# Editing a minibinder against a DUF1993 protein

The target was a DUF1993 domain-containing protein from Betaproteobacteria.

Target sequence: MRDAPHRHTASVPVFDRYLGQLGGLLDIAEAAGDPAVLDARLVAGMLPFGVQVEIACNFALRACFPLAGEPVPPYGDFPGTFAGLHDRMARVRTMIGLLPPAAFTRDTPIADQAGCALVTLPPDTFLFQYALPNFFFHVGAAYHILRQRGLAVGKADFDGFHKY

Starting binder sequence: SVRILIFLKENLTKKEAKEFVEEKAKEYKGEIIKYALVPIYSGNILAGARIKSKDEDGNDLYVLLEIMVKKDKSSR

The two are predicted to dock like this:
């Protein structure tokens, strides 16, 4: 008779949905037939499309495992190819889907390395003010890189809710 | 209170992966409540499992398994 904790409902399904959408963006990028898109950047000094996708995948692990009271598992070694990114994504979605919802009751602060800074945040602050915004920063960057390169992606490909 | 144990394996056949999950379920006297096989682009299969049990203190225990499964070449 236990309901899933709100912290699970606000994390695992959200990451899973948008990783699914990111997989669709990756398919569109691959179908364009130019693997140089993996190295495309919005501007000099920003990370390339392939790395944006990788970091988004890793943020799902960095968020969900500590929220469930577990260490972040290894990110794994995957080739820097479309297939490697899809495989990384499939692994992440599988792993966060294994986490039992009942474990999402942690009340102790969560530490994460934010660039040069070590942040330590209460669990709700960690999820809503740090992890989700950073995840969407990278998903958004991936989306915008494809738009800048003239690929036919729209808001529906980003969120799966919009229709045109 | 909830406890989690995580096992990461690779280079198992599909049969070996199923046997490993069943061995862990027996070892921890648990029930396999999730078992999924996910084909991936490399041609391998990702097996994910969740086993529900109790530890010696009566706390809920979950055993999670991630297994990178190779195609079974011994059955060619």
């Amino acid at each position: 008779m236990r309901d899933a904790p709100h912290r699970h409902t606000a994390s695992v399904p959200v990451f899973d949905r948008y990783l699914g959408q990111l997989g669709g963006l990756l398919d569109i990028a691959e179908a364009a037939g130019d693997p140089a898109v993996l190295d495309a950047r919005l501007v000099a000094g920003m990370l390339p499309f392939g790395v944006q996708v990788e970091i988004a995948c890793n943020f799902a692990l960095r968020a969900c495992f500590p929220l469930a009271g577990e260490p972040v598992p290894p990110y794994g070694d995957f080739p820097g190819t479309f297939a490697g990114l899809h495989d990384r994504m499939a692994r992440v979605r599988t792993m966060i889907g294994l986490l039992p919802p009942a474990a999402f009751t942690r009340d102790t602060p969560i530490a994460d390395q934010a660039g040069c800074a070590l942040v330590t945040l209460p669990p709700d602050t960690f999820l809503f003010q740090y992890a989700l915004p950073n995840f969407f920063f990278h998903v958004g960057a991936a989306y915008h890189i494809l738009r800048q390169r003239g690929l036919a992606v729209g808001k529906a490909d980003f969120d799966g809710f919009h229709k045109y | 209170s909830v406890r989690i144990l995580i096992f990461l394996k690779e280079n198992l056949t599909k049969k070996e992966a199923k046997e490993f999950v069943e061995e862990k379920a027996k070892e921890y006297k648990g029930e396999i409540i999730k078992y999924a096989l996910v084909p991936i682009y490399s041609g391998n299969i990702l097996a994910g499992a969740r086993i529900k049990s109790k530890d010696e203190d009566g706390n809920d225990l979950y055993v999670l398994l991630e297994i990178m499964v190779k195609k079974d070449k011994s059955s060619r």

All structures and binding changes described here were predicted by computation, not measured.

## Trial 1

The binder received asparagine in place of Lys34 and arginine in place of Ser42, a pair predicted to impair binding severely. In the starting design, which served as the parent, Lys34 on strand 2 hydrogen-bonded to the backbone of target Gly97, and the loop backbone at Ser42 bonded to target Asp87. The variant could not be placed reliably on the target, leaving each edit's role unclear. The parent was kept.

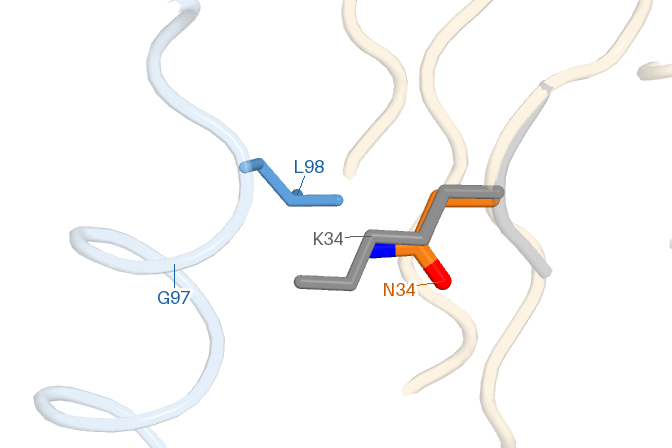
Asparagine (orange) in place of binder Lys34 (gray), with target Gly97 and Leu98 in blue. Each close-up shows one of several predicted models, with close polar atoms joined by dashes; the text goes by what most predictions agree on, which may be fewer bonds.

## Trial 2

Histidine in place of Ile4, on strand 1, was strongly disfavored by the calculation. Isoleucine had rested against target Glu70 and Pro100, whereas the variant had no dependable bound arrangement. A flat, polar ring was probably a poor substitute for an aliphatic side chain here.

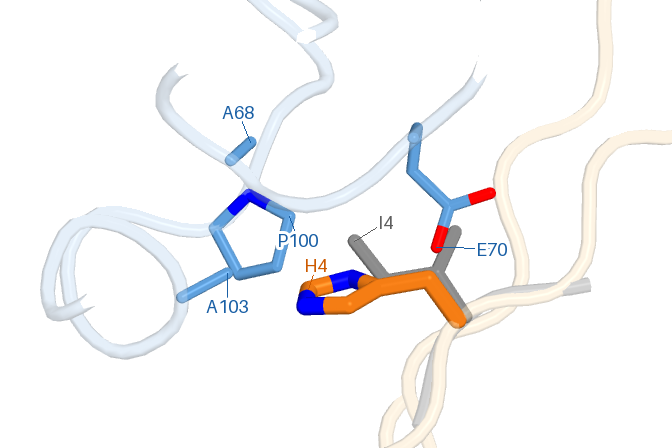
Histidine in place of Ile4, overlaid on the parent's pose, with target Ala68, Glu70, Pro100 and Ala103.

## Trial 3

Alanine in place of Val2, also on strand 1, was predicted to impair binding. Valine had covered target Ala102 and Ala103, but alanine made no lasting contact. Binder Ile4 now reached target Ala103 and binder Ile6 reached target Glu70, apparently without making up for the lost nonpolar packing.

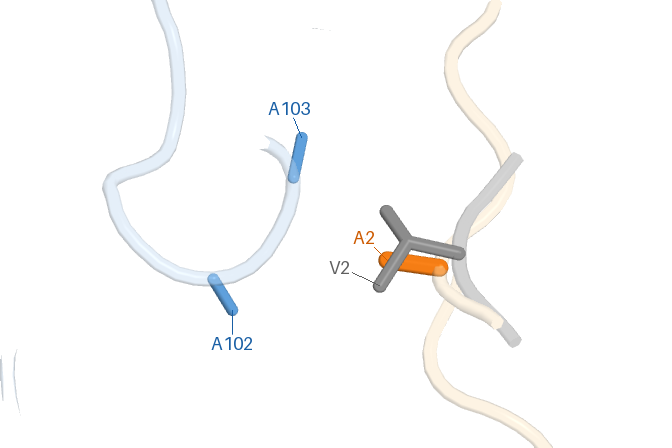
Alanine in place of Val2, with target Ala102 and Ala103.

## Trial 4

Arginine in place of Tyr41, together with glutamine in place of Arg50, was predicted to improve binding. Like the tyrosine, loop residue Arg41 lay against target Ala83 and His86 and bonded through its backbone to target Asp87, but it added salt bridges to target Asp27 and Glu30. On strand 3, Gln50 kept a hydrogen bond to the backbone of target Leu98, while giving up one to Leu99 and the packing against Leu98 and Pro100.

Bringing a positive charge to two acidic residues was a plausible source of the gain, although neither edit was tested alone. This variant became the parent.

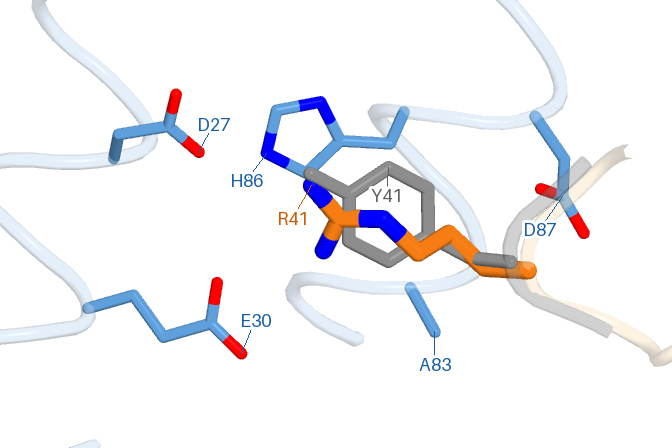
Arginine in place of Tyr41, with target Asp27, Glu30, Ala83, His86 and Asp87.

## Trial 5

Tyrosine in place of Leu46 and methionine in place of Leu65 were together disfavored by the calculation. On strand 3, Leu46 had touched target Arg91 and Thr94, while tyrosine retained only Arg91. Position 65 on strand 4 merely grazed target Leu98 in either form. The rigid ring may have fitted the target helix less well, though methionine could also have contributed.

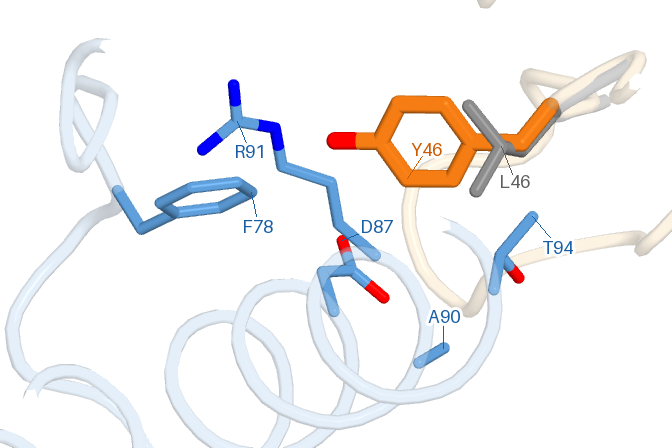
Tyrosine in place of Leu46, with target Phe78, Asp87, Ala90, Arg91 and Thr94.

## Trial 6

Alanine in place of Gly48, on strand 3, left predicted binding essentially unchanged. Glycine had only brushed target Thr94 and Leu98, and the new methyl group settled against Leu98. This small contact seemed to add little, and the parent was retained.

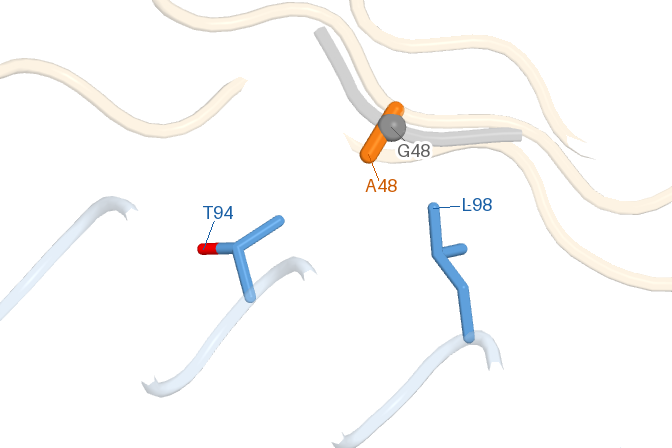
Alanine in place of Gly48, with target Thr94 and Leu98.

## Trial 7

With leucine in place of Ile4 and aspartate in place of Asn11, the calculation showed no clear preference. Leucine preserved the contacts with target Glu70 and Pro100 and added Ala103, while loop position 11 had no stable partner on the target before or after. An aliphatic residue of the same size thus appeared acceptable at position 4, but neither edit was carried forward.

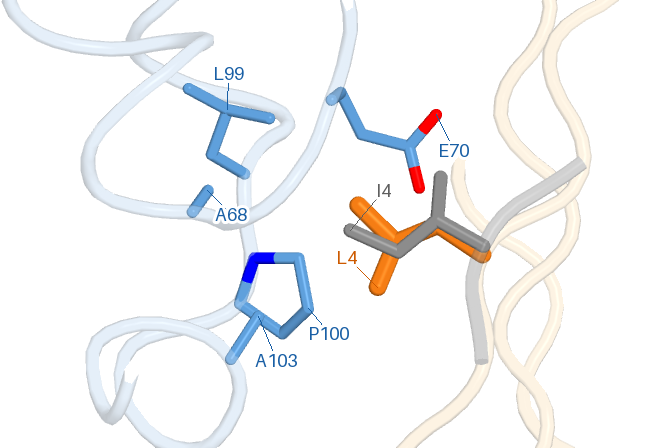
Leucine in place of Ile4, with target Ala68, Glu70, Leu99, Pro100 and Ala103.

## Trial 8

This trial combined arginine in place of Ile4 with phenylalanine in place of Ala49, and was predicted to impair binding greatly. Arginine kept the packing against target Glu70 and Pro100, reached Ala103, formed a salt bridge with Glu70 and hydrogen-bonded to the Ala68 backbone. Binder position 49, on strand 3, remained only marginally in contact with target Leu98.

These contacts did not explain the loss. Removing water from the charged arginine may have been costly, or phenylalanine may have crowded the binder's own fold.

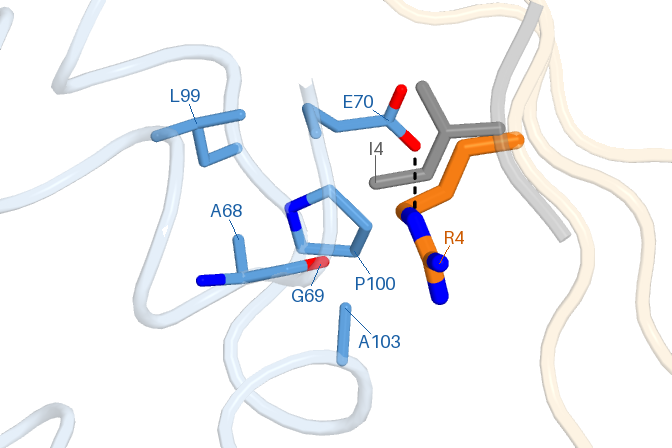
Arginine in place of Ile4, with target Ala68, Gly69, Glu70, Leu99, Pro100 and Ala103.

## Trial 9

Valine in place of Ile4, with methionine in place of Tyr62, was disfavored by the calculation. Valine still met target Glu70 and Pro100, and position 62 on strand 4 still met Pro100, but binder Lys34 lost its hydrogen bond to target Gly97. That loss, or thinner coverage of the proline by two smaller side chains, might account for the result.

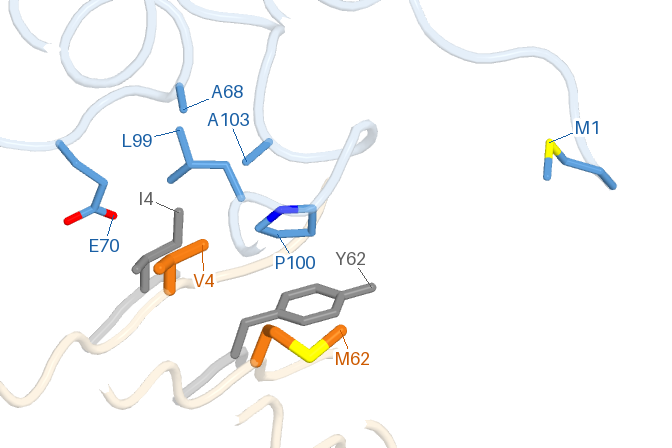
Valine in place of Ile4 and methionine in place of Tyr62, with target Met1, Ala68, Glu70, Leu99, Pro100 and Ala103.

## Trial 10

Lysine in place of Ile4 was predicted to impair binding severely. Like arginine, it retained the original contacts, touched target Ala103, formed a salt bridge with Glu70 and bonded to the Ala68 backbone. Meanwhile, binder Ile6 lost contact with target Phe65.

Here the penalty could be assigned to a single edit. A charge entering a partly nonpolar site must shed water, and the new polar bonds probably did not repay that cost and the disturbed packing nearby.

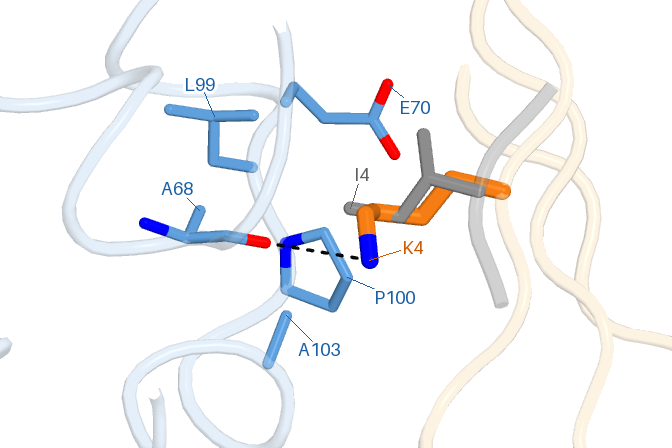
Lysine in place of Ile4, with target Ala68, Glu70, Leu99, Pro100 and Ala103.

## Trial 11

Histidine in place of Ile4 was paired with tyrosine in place of Lys34, and the calculation strongly disfavored the result. No trustworthy complex emerged to show what became of the parent's contacts with target Glu70, Pro100 and Gly97. Histidine alone had behaved similarly in trial 2, so little could be inferred about tyrosine.

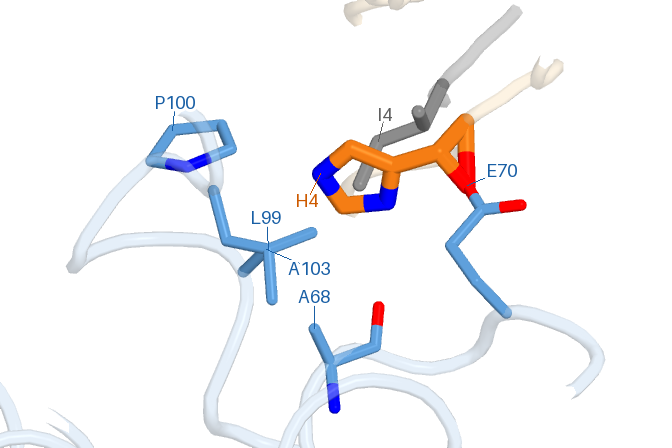
Histidine in place of Ile4, with target Ala68, Glu70, Leu99, Pro100 and Ala103.

## Trial 12

Lysine in place of binder Glu27 and proline in place of binder Lys70 were predicted to improve binding. Neither position, in helix 1 and a loop respectively, engaged the target consistently before or after, so contacts offered no explanation. Proline may have stiffened the loop, or the altered charge distribution may have helped. Both edits passed into the new parent.

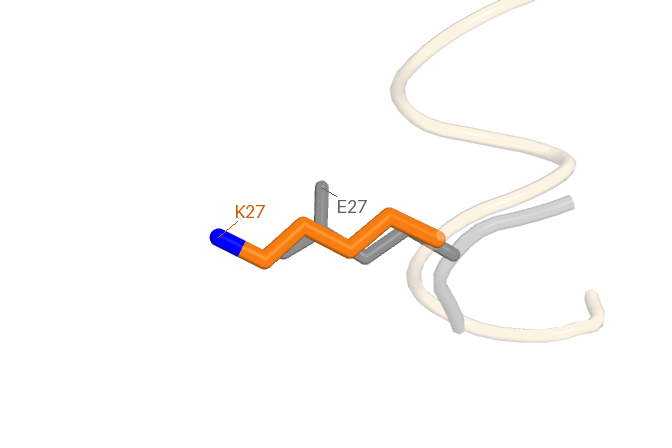
Lysine in place of binder Glu27, with no target residue near enough to be drawn.

## Trial 13

Valine in place of Ile4 and arginine in place of Leu64 were together strongly disfavored by the calculation. In the parent, Ile4 met target Glu70 and Pro100, and Leu64 on strand 4 nestled against target Leu98 and Leu99. The variant's position on the target was uncertain. Forcing a charge against two leucines was a likely cause, although valine had also appeared in a disfavored pair in trial 9.

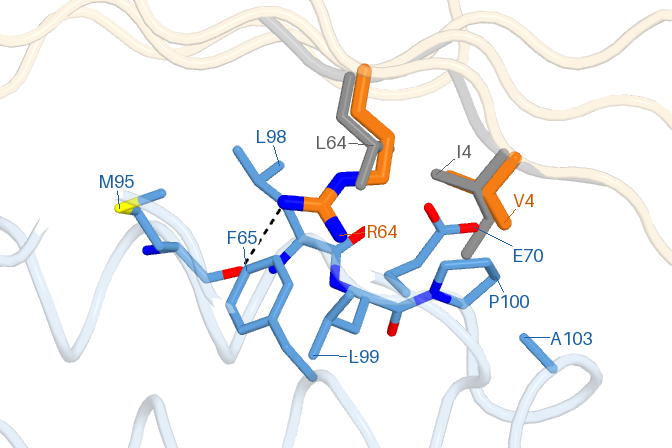
Arginine in place of Leu64 and valine in place of Ile4, with target Phe65, Glu70, Met95, Leu98, Leu99, Pro100 and Ala103.

## Trial 14

Valine in place of Arg41, with phenylalanine in place of Glu66, was predicted to impair binding greatly. Val41 kept its contact with target Ala83 and its backbone bond to Asp87, but lost the salt bridge to Asp27 and the contacts with His86. On strand 4, Phe66 touched target Met95 and Leu98, whereas glutamate had touched Met95 and formed a salt bridge with Arg91.

Packing also shifted elsewhere, growing at binder Lys34, Leu64 and Met68 and receding along strand 1. The added nonpolar contact apparently could not replace the lost charge pairs, though the two edits were not separated.

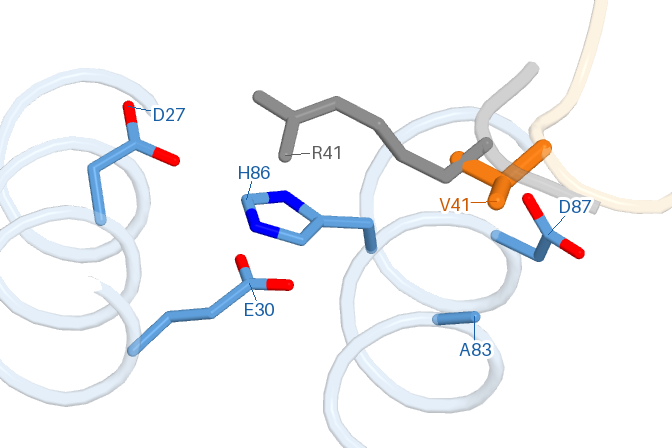
Valine in place of Arg41, with target Asp27, Glu30, Ala83, His86 and Asp87.

## Trial 15

Leucine in place of Ile40, on strand 2, was favored by the calculation. Both isomers lay against target Asp87, so the contacts did not reveal why. Moving the branch point away from the backbone may have eased the fit beside the loop carrying Arg41. The variant became the parent.

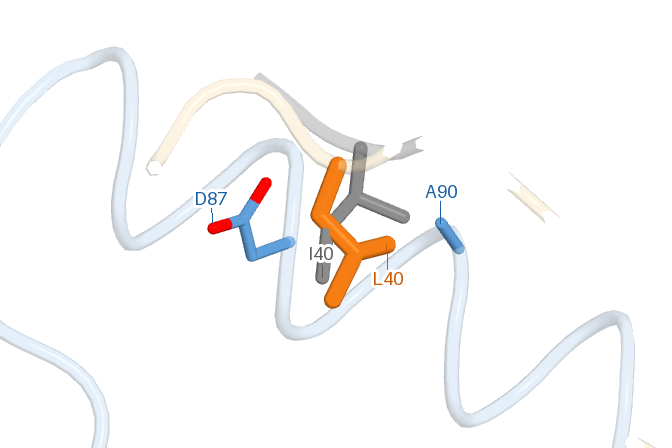
Leucine in place of Ile40, with target Asp87 and Ala90.

## Trial 16

Proline in place of Ile6 and glutamine in place of Leu46 were predicted to impair binding. Glutamine preserved the packing against target Arg91 and Thr94 and added a hydrogen bond to Thr94. Proline, however, lost target Phe65 and scarcely reached Glu70, while binder Leu8 parted from target Pro74. Lacking an amide hydrogen, proline may have distorted strand 1, although its effect was not isolated. The parent was kept.

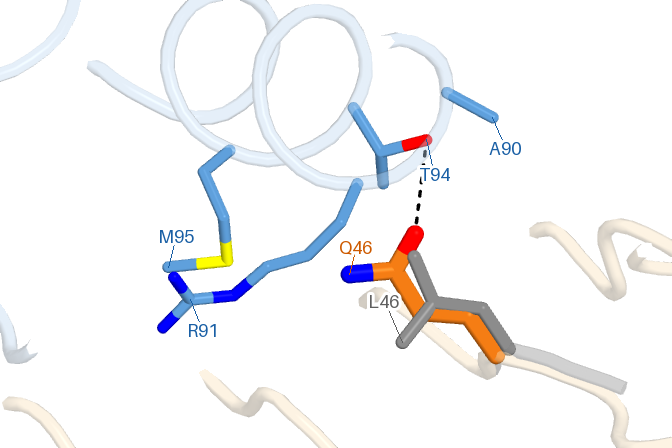
Glutamine in place of Leu46, with target Ala90, Arg91, Thr94 and Met95.

## The final design and the target's preferences

The best design came from trial 15 and carried Lys27, Leu40, Arg41, Gln50 and Pro70. Together, these edits were predicted to improve binding greatly over the start.

Final binder sequence: SVRILIFLKENLTKKEAKEFVEEKAKKYKGEIIKYALVPLRSGNILAGAQIKSKDEDGNDLYVLLEIMVPKDKSSR

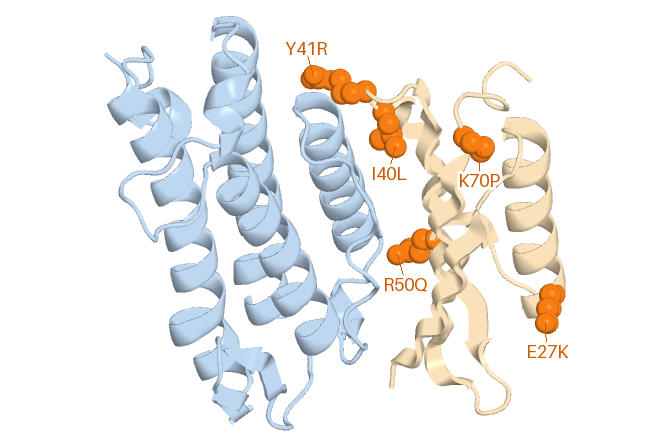
The final complex, with the target in pale blue, the binder in pale orange and side chains that differ from the start as orange spheres.

The predictions favored nonpolar side chains along binder strand 1: Val2 against target Ala102 and Ala103, isoleucine or leucine at position 4 against target Glu70 and Pro100, Ile6 against target Phe65, and Leu8 against target Pro74. Binder Leu46, Tyr62 and Leu64 extended this surface over target Thr94, Pro100 and the Leu98–Leu99 pair, respectively.

The favored designs also paired charges, with a long, positive Arg41 reaching target Asp27 and Glu30, and a negative Glu66 meeting target Arg91. Binder Leu40, preferred over isoleucine, joined Arg41 and Ser42 around target Asp87, while Lys34 and Gln50 supplied hydrogen bonds to the target backbone at Gly97 and Leu98.

The predictions argued most directly against histidine or a positive charge at binder position 4, even with a salt bridge available, and against shortening Val2. Paired edits also suggested avoiding proline at position 6, a charge at position 64, and loss of the charges at positions 41 and 66.